# Nanobody substitutions against chemokine CCL33

The target is chemokine (C-C motif) ligand 33, duplicate 3 precursor, from Cypriniformes.

Target sequence: MRASSVFLLLGLTVLMAWTSEAQPAIPEPCCFNFIDFPIPANKVVSAVRTVSRCAVKGIVVTTPRTQFCVKPDEDWIKPIMEKQQ

Starting nanobody, numbered sequentially along the chain: ELQLVESGGGLVQAGGSLTVSCAASGRTFSSYYMGWSRQAPGKERELVAGITTSGRTVRADSVKGRFTISRDNAKNTLYLQMNSLKPEDTAMYYCAAWRDSRGGVTLINGDAYWGQGTQVTVSG

Modelled complex:
């Protein structure tokens, strides 16, 4: 399905090469731990919700120094997320 | 550098239980975040449970209360105890290890070591 139907018609060796390269190579961040302190809005470079394939819902907040996992229900993160939507 | 081999998969009736294991060889098992992902045919791989180097765990809502992840660093082994199994749990189960733990963030499709998987099939 992620490999196109056209590639299924091209034979096994071509399919093996494409499916090998079609293995997920795009990094998808997930959260294992969450911070319990707010980050000042002026330090937030980006805030992105984790994808559904992660075990838990989270928001990955990027600052100039590092990234943090934030619980989506924190009051301080909500206005930041609204501005980015 | 780190090799992961899963075992313990099989066919089980709905409502049943199964433990899958992941034996790690190579170096420094205790320094990796570990986890179990699963992939059913035609679906994207999903992380169902994870455990940090300090032993903190996470579980997907779909398996909460039914699956328990644990690790034994002395035996270099990761476990997934699966209870109350449902047909929707049918998938190839992969053991994974990640180096990156910045602020609790792990790149599940990035730099990770993966096993070759063990099939779990739930009938009924």

Every structure and binding outcome here comes from computation, not experiment.

## CDR3 and the residues around target F32

Design 1 changes the binder's N to S at position 109, in CDR3, and scores about level with the start. The asparagine only grazes the target from P24 to E28, and the serine grazes a shorter stretch, I26 to E28, so there seems little to lose in this pose. Binder E46 also stops resting against target R53, at no evident cost. The start remains the running best.

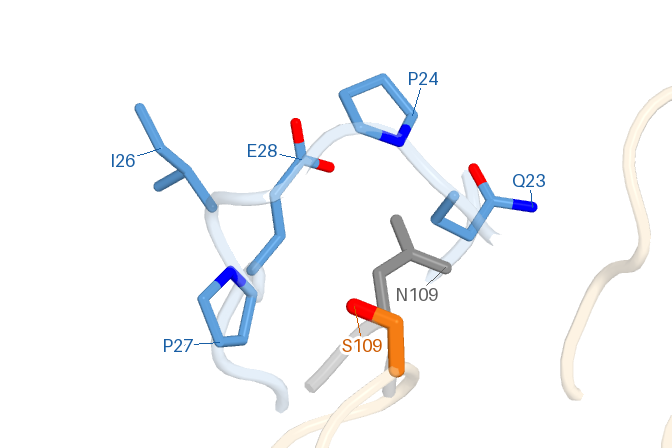
N to S at position 109 near target Q23, P24 and I26 to E28, with the old side chain gray, the new one orange and target residues blue. Only one of the repeated predictions is pictured each time, with dashes for its possible hydrogen bonds; the discussion ignores those that don't recur across predictions.

Design 2 combines Y to L at position 33, G to Y at position 50 and L to Q at position 107, and the prediction hardly moves. Binder L33 keeps the tyrosine's contact with target F32. The new Y50 lies against target F32 and A55 and hydrogen bonds to the backbone of C31 and F32. Binder Q107 keeps target P29 but trades P27 for a hydrogen bond to the E28 backbone. Gains and losses may cancel, and nothing is carried forward.

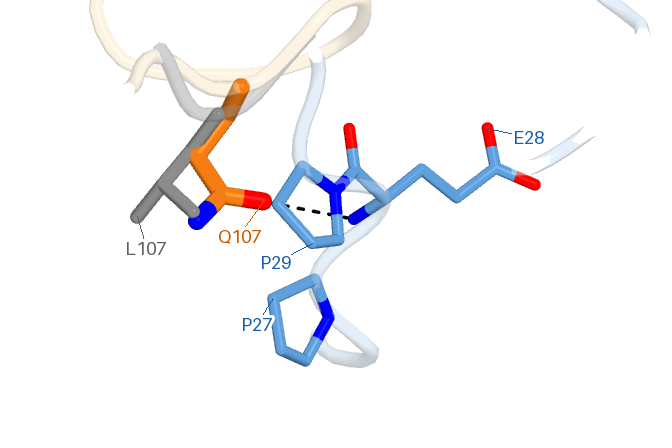
L to Q at position 107, beside target P27, E28 and P29.

Design 3, with Y to W at position 33, G to F at position 50 and I to V at position 51, comes out behind in the prediction. In the running best, binder Y33 leans on target F32, while G50 and I51 only skim it. The variant has no reliable pose, so its contacts are unknown. Two enlarged aromatic side chains might crowd the same spot, although design 2 shows that a ring at position 50 can be accommodated.

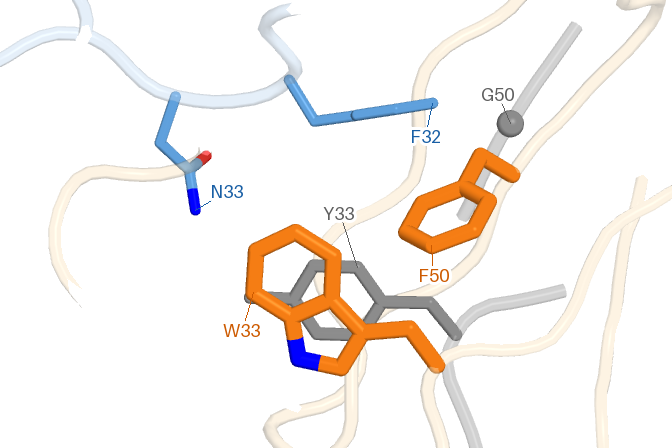
Y to W at position 33 and G to F at position 50, with target F32 and N33.

Design 4 makes G to I at position 50, G to E at position 104 and L to F at position 107, a set predicted to impair binding. Beforehand, binder G104 shares a backbone hydrogen bond with target F32, and L107 sits against target P27 and P29. The variant cannot be placed with confidence, leaving it open whether the added charge or the added bulk is responsible.

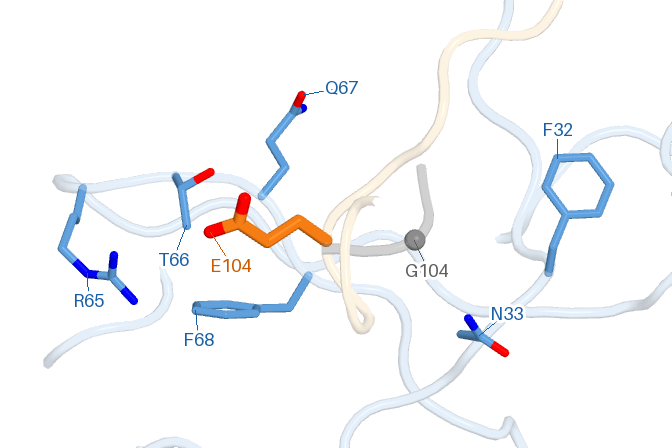
G to E at position 104, with target F32, N33 and R65 to F68.

Design 5 carries R to K at position 59, L to F at position 107 and I to P at position 108, and it scores below the running best. Binder I108 normally contacts target E28 and C30 and forms a backbone hydrogen bond with E28. Proline lacks an amide hydrogen and restricts the backbone, so it could disrupt that pairing. With no dependable pose and two other substitutions present, this remains an inference.

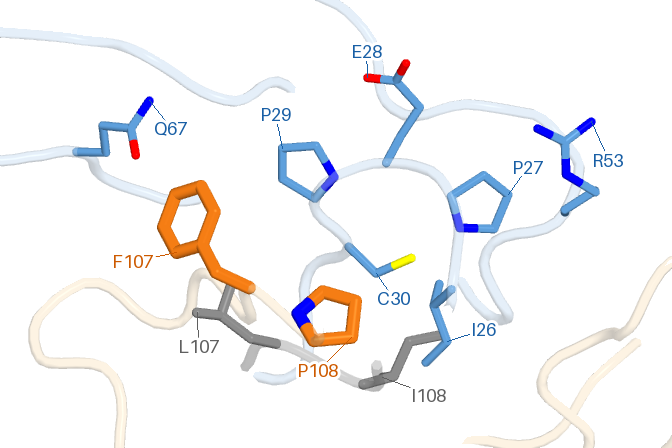
L to F at position 107 and I to P at position 108, with target I26 to C30, R53 and Q67.

Design 6 changes T to V at position 106, and the modelled interface improves. Valine keeps the threonine's backbone hydrogen bond to target C30 and its contact with F32, and now also presses against C30. The two side chains have nearly the same shape, so replacing a hydroxyl with a methyl probably suits these nonpolar neighbors. Elsewhere, binder V105 gains target V60, while binder E46 loses its packing against target R53. This becomes the running best, and V106 is carried forward.

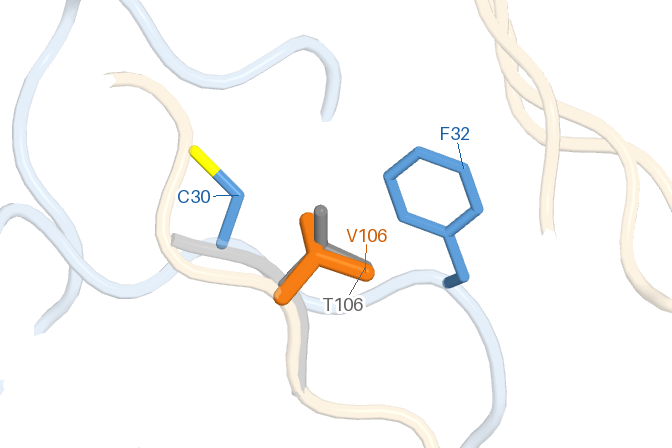
T to V at position 106, next to target C30 and F32.

## CDR1, CDR2 and the contacts along target I26 to C30

Design 7 changes M to I at position 34 and leaves predicted binding about the same. Either side chain makes only glancing contact with target F32, which fits a position contributing little directly. Small shifts elsewhere, including the return of binder E46 against target R53, bring no net benefit. Design 6 stays the running best.

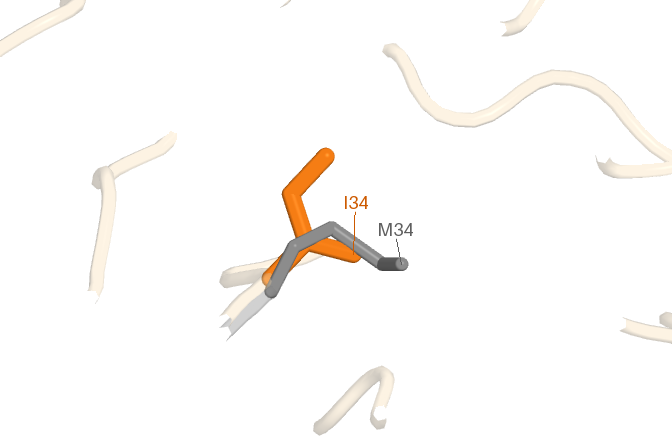
M to I at position 34, with no target residue close enough to be drawn.

Design 8 brings together V to M at position 58, R to Y at position 59 and N to E at position 109, and it comes out far behind in the prediction. In the running best, binder V58 touches target F32 and V56. Binder N109 is more engaged than at the start, contacting target P27 and E28 and hydrogen bonding to the backbone of I26 and E28. A glutamate could lose those bonds and repel target E28, but the variant yields no trustworthy pose in which to check this.

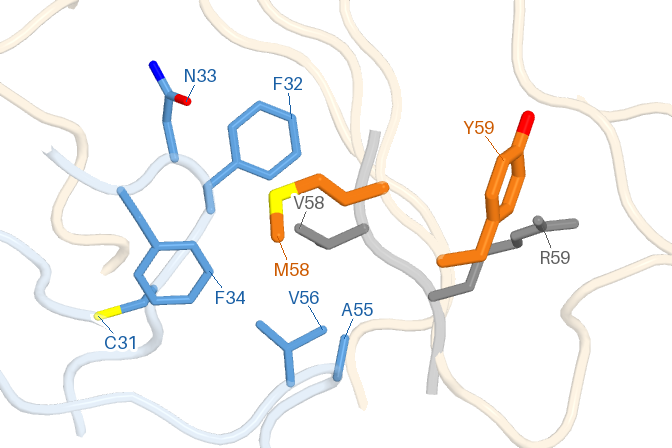
V to M at position 58 and R to Y at position 59, with target C31 to F34, A55 and V56.

Design 9 changes only I to G at position 108, and the modelled interface deteriorates. The isoleucine's packing against target E28 and C30 disappears along with its backbone hydrogen bond, and glycine merely brushes E28 and P29. Binder V105, L107 and N109 also lose contact with target P29, P27 and E28, respectively. This suggests that the branched side chain both fills space and steadies the surrounding stretch of CDR3.

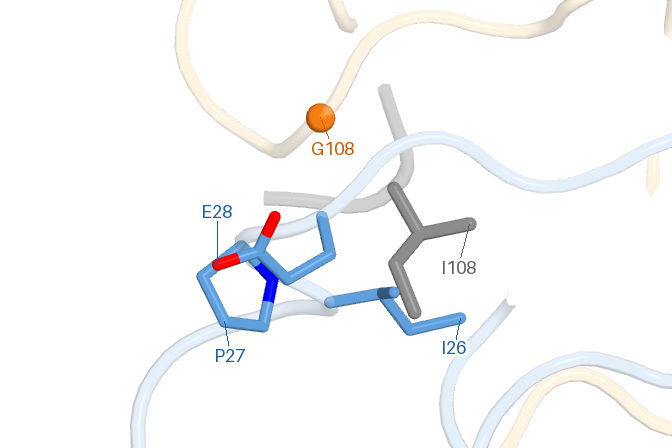
I to G at position 108 near target I26, P27 and E28, with the old binder laid onto the new pose.

Design 10 makes Y to R at position 33, G to A at position 104 and L to I at position 107, and it scores above the running best. Binder R33 still rests on target F32, and I107 still covers target P27 and P29. Binder A104 retains the backbone hydrogen bond to target F32 and adds contacts with N33 and C69, while binder V105 lets go of C69. The added methyl is a plausible contributor, but no substitution is isolated. All three join V106 in the new running best.

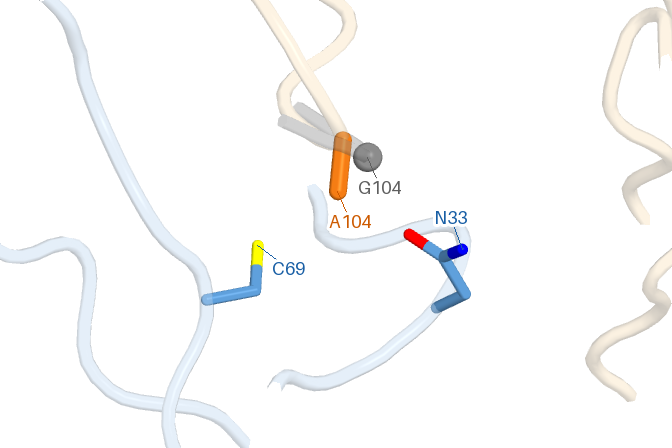
G to A at position 104, with target N33 and C69.

Design 11 has R to L at position 59, V to A at position 106 and I to V at position 108, and is predicted to impair binding severely. In the running best, binder V106 contacts target F32, and I108 reaches target E28, C30 and R53, whereas binder R59 is peripheral. Shortening both CDR3 side chains may leave too little packing beside the backbone hydrogen bonds, though no credible pose emerges to confirm it.

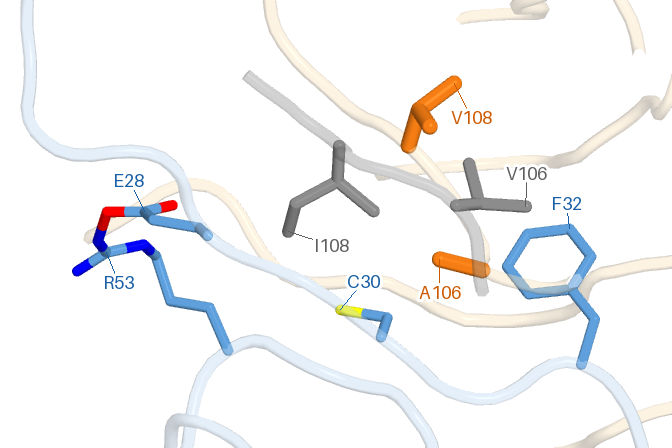
I to V at position 108 and V to A at position 106, laid onto the earlier design's pose, with target E28, C30, F32 and R53.

Design 12 changes I to R at position 107 and scores far below the running best. Arginine keeps target P27 and gains a hydrogen bond to Q67, but gives up P29. Binder I108 loses its packing against target E28, and binder N109 its packing against P27 and E28. The polar glutamine in design 2 is tolerated while keeping P29, so the likelier trouble is a long, charged side chain leaving that proline and unsettling its neighbors.

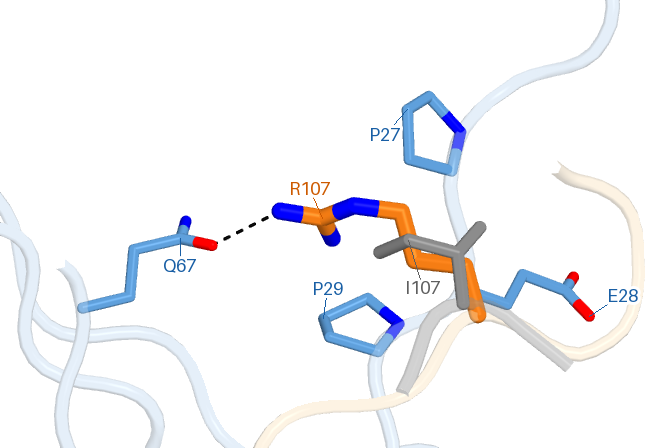
I to R at position 107, with target P27, E28, P29 and Q67.

## CDR3 near target T66 to C69, and the rim around F32

Design 13 pairs R to I at position 102 with A to W at position 104, and it comes out ahead in the prediction. Binder R102 contacts target T66 and hydrogen bonds to the R65 backbone, whereas I102 only skims T66 and Q67. Binder W104 lacks the alanine's backbone bond to target F32, but spreads across N33, F34, I35, F68 and C69. Covering this largely hydrophobic patch plausibly outweighs the lost hydrogen bonds, although neither substitution is tested alone. Both are carried forward in the new running best.

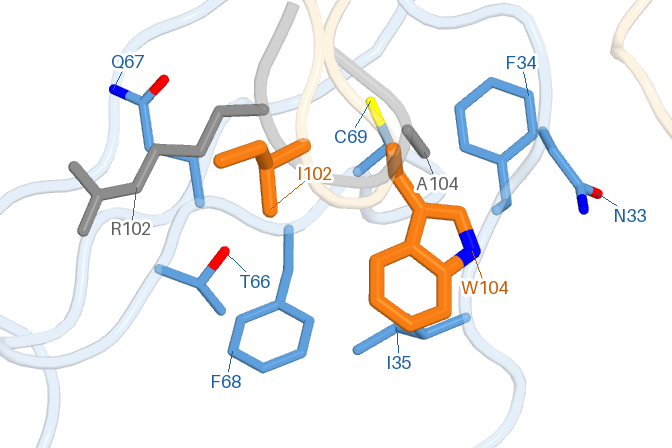
A to W at position 104 and R to I at position 102, with target N33 to I35 and T66 to C69.

Design 14 makes W to L at position 98 and I to L at position 108, and the modelled interface deteriorates sharply. In the running best, binder W98 lies against target F32, and I108 against target E28, C30 and R53. One substitution removes an aromatic surface and the other moves a branch point away from the backbone. Either could spoil the fit, and the variant has no reliable pose to tell them apart.

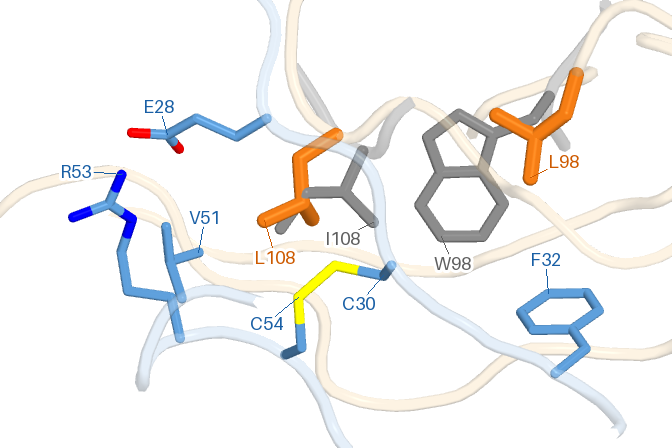
I to L at position 108 and W to L at position 98, with target E28, C30, F32 and R53.

Design 15, with T to Y at position 57, R to E at position 59 and I to M at position 102, roughly ties with the running best in the prediction. Before and after, binder position 57 hardly reaches target F32, and position 59 only grazes target A55 and V56. Binder M102 has no consistent contact. These positions appear peripheral enough to absorb even a charge reversal, and none of the substitutions is kept.

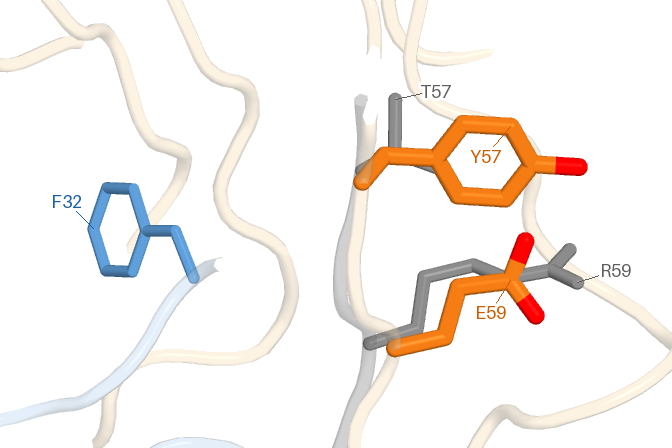
R to E at position 59 and T to Y at position 57, with target F32.

Design 16 combines R to K at position 33, I to V at position 51 and R to I at position 56, and it scores below the running best. Binder K33 only brushes target F32, where arginine makes solid contact. Binder I56 gains target N33, and position 51 remains marginal. Looser packing around F32 is a reasonable explanation, but V51 also appears in design 3 and cannot be cleared.

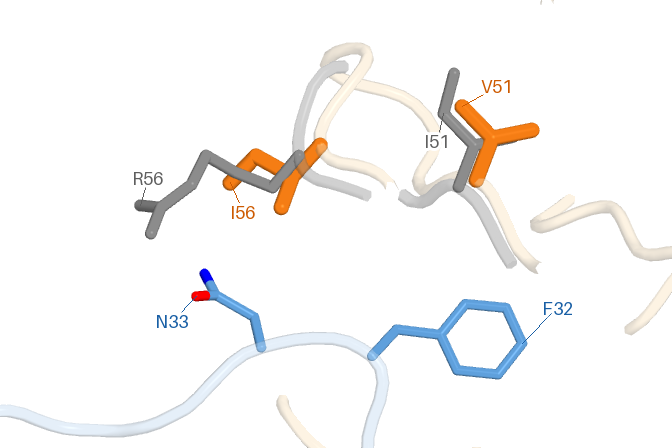
R to I at position 56 and I to V at position 51, with target F32 and N33.

Design 17 makes R to Y at position 59 and W to R at position 104, and it comes out far behind in the prediction. It removes the tryptophan covering target F34, I35 and F68, and the variant cannot be confidently positioned. A charged side chain probably suits that patch poorly, which would also fit E104 in design 4. However, binder Y59 is shared with design 8, another large drop, and may contribute.

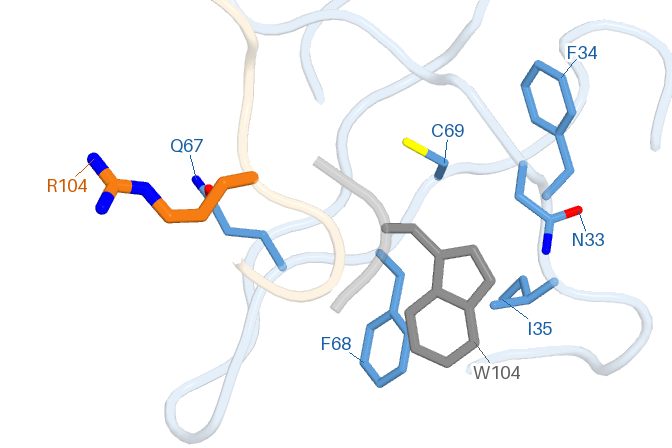
W to R at position 104, laid onto the earlier design's pose, with target N33 to I35 and Q67 to C69.

## The whole interface

Design 13 is the best overall. It scores far above the start, and its predicted interface is moderately confident. Relative to the start, it carries Y to R at position 33, R to I at position 102, G to W at position 104, T to V at position 106 and L to I at position 107.

Final sequence: ELQLVESGGGLVQAGGSLTVSCAASGRTFSSYRMGWSRQAPGKERELVAGITTSGRTVRADSVKGRFTISRDNAKNTLYLQMNSLKPEDTAMYYCAAWRDSIGWVVIINGDAYWGQGTQVTVSG

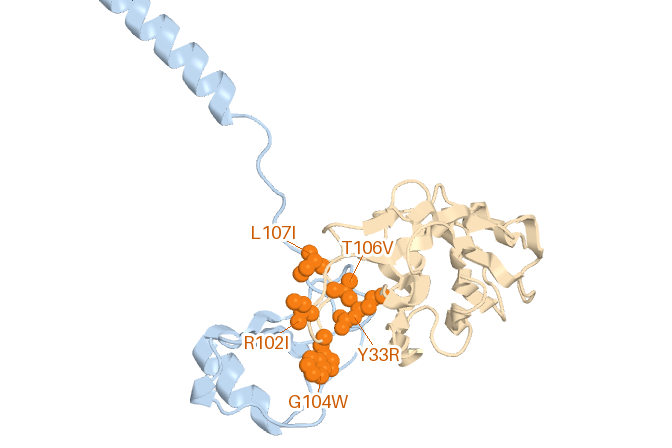
The whole final complex, with the target pale blue, the binder pale orange and side chains that differ from the start as orange spheres.

The predictions favor a hydrophobic CDR3 stretch that pairs with the target backbone, through binder V106 to target C30 and binder I108 to target E28. Branched nonpolar side chains suit it: V105 against target P29, V60 and Q67, V106 against target F32, and I107 against target P27 and P29. Position 108 is best left as isoleucine, since every design replacing it falls behind, though only glycine is tested alone. At the ends of this stretch, the favored design has a large aromatic at position 104 over target F34, I35 and F68, and an asparagine at position 109 bonding to the backbone of target I26 and E28.

The predictions also favor keeping target F32 surrounded, here by binder R33, L47, T52, V58, W98 and V106. The framework contributes too: binder E44 forms a salt bridge with target R53, L47 hydrogen bonds to that residue's backbone, and A60 touches target A55.

The clearest things to avoid are arginine at position 107 and glycine at position 108. Combined substitutions also argue, less firmly, against charge at position 104, phenylalanine at position 107, tyrosine at position 59, and smaller side chains at positions 98 and 106. Across these models, extra hydrogen bonds alone do not assure a gain, and the improvements all come with added nonpolar contact from CDR3.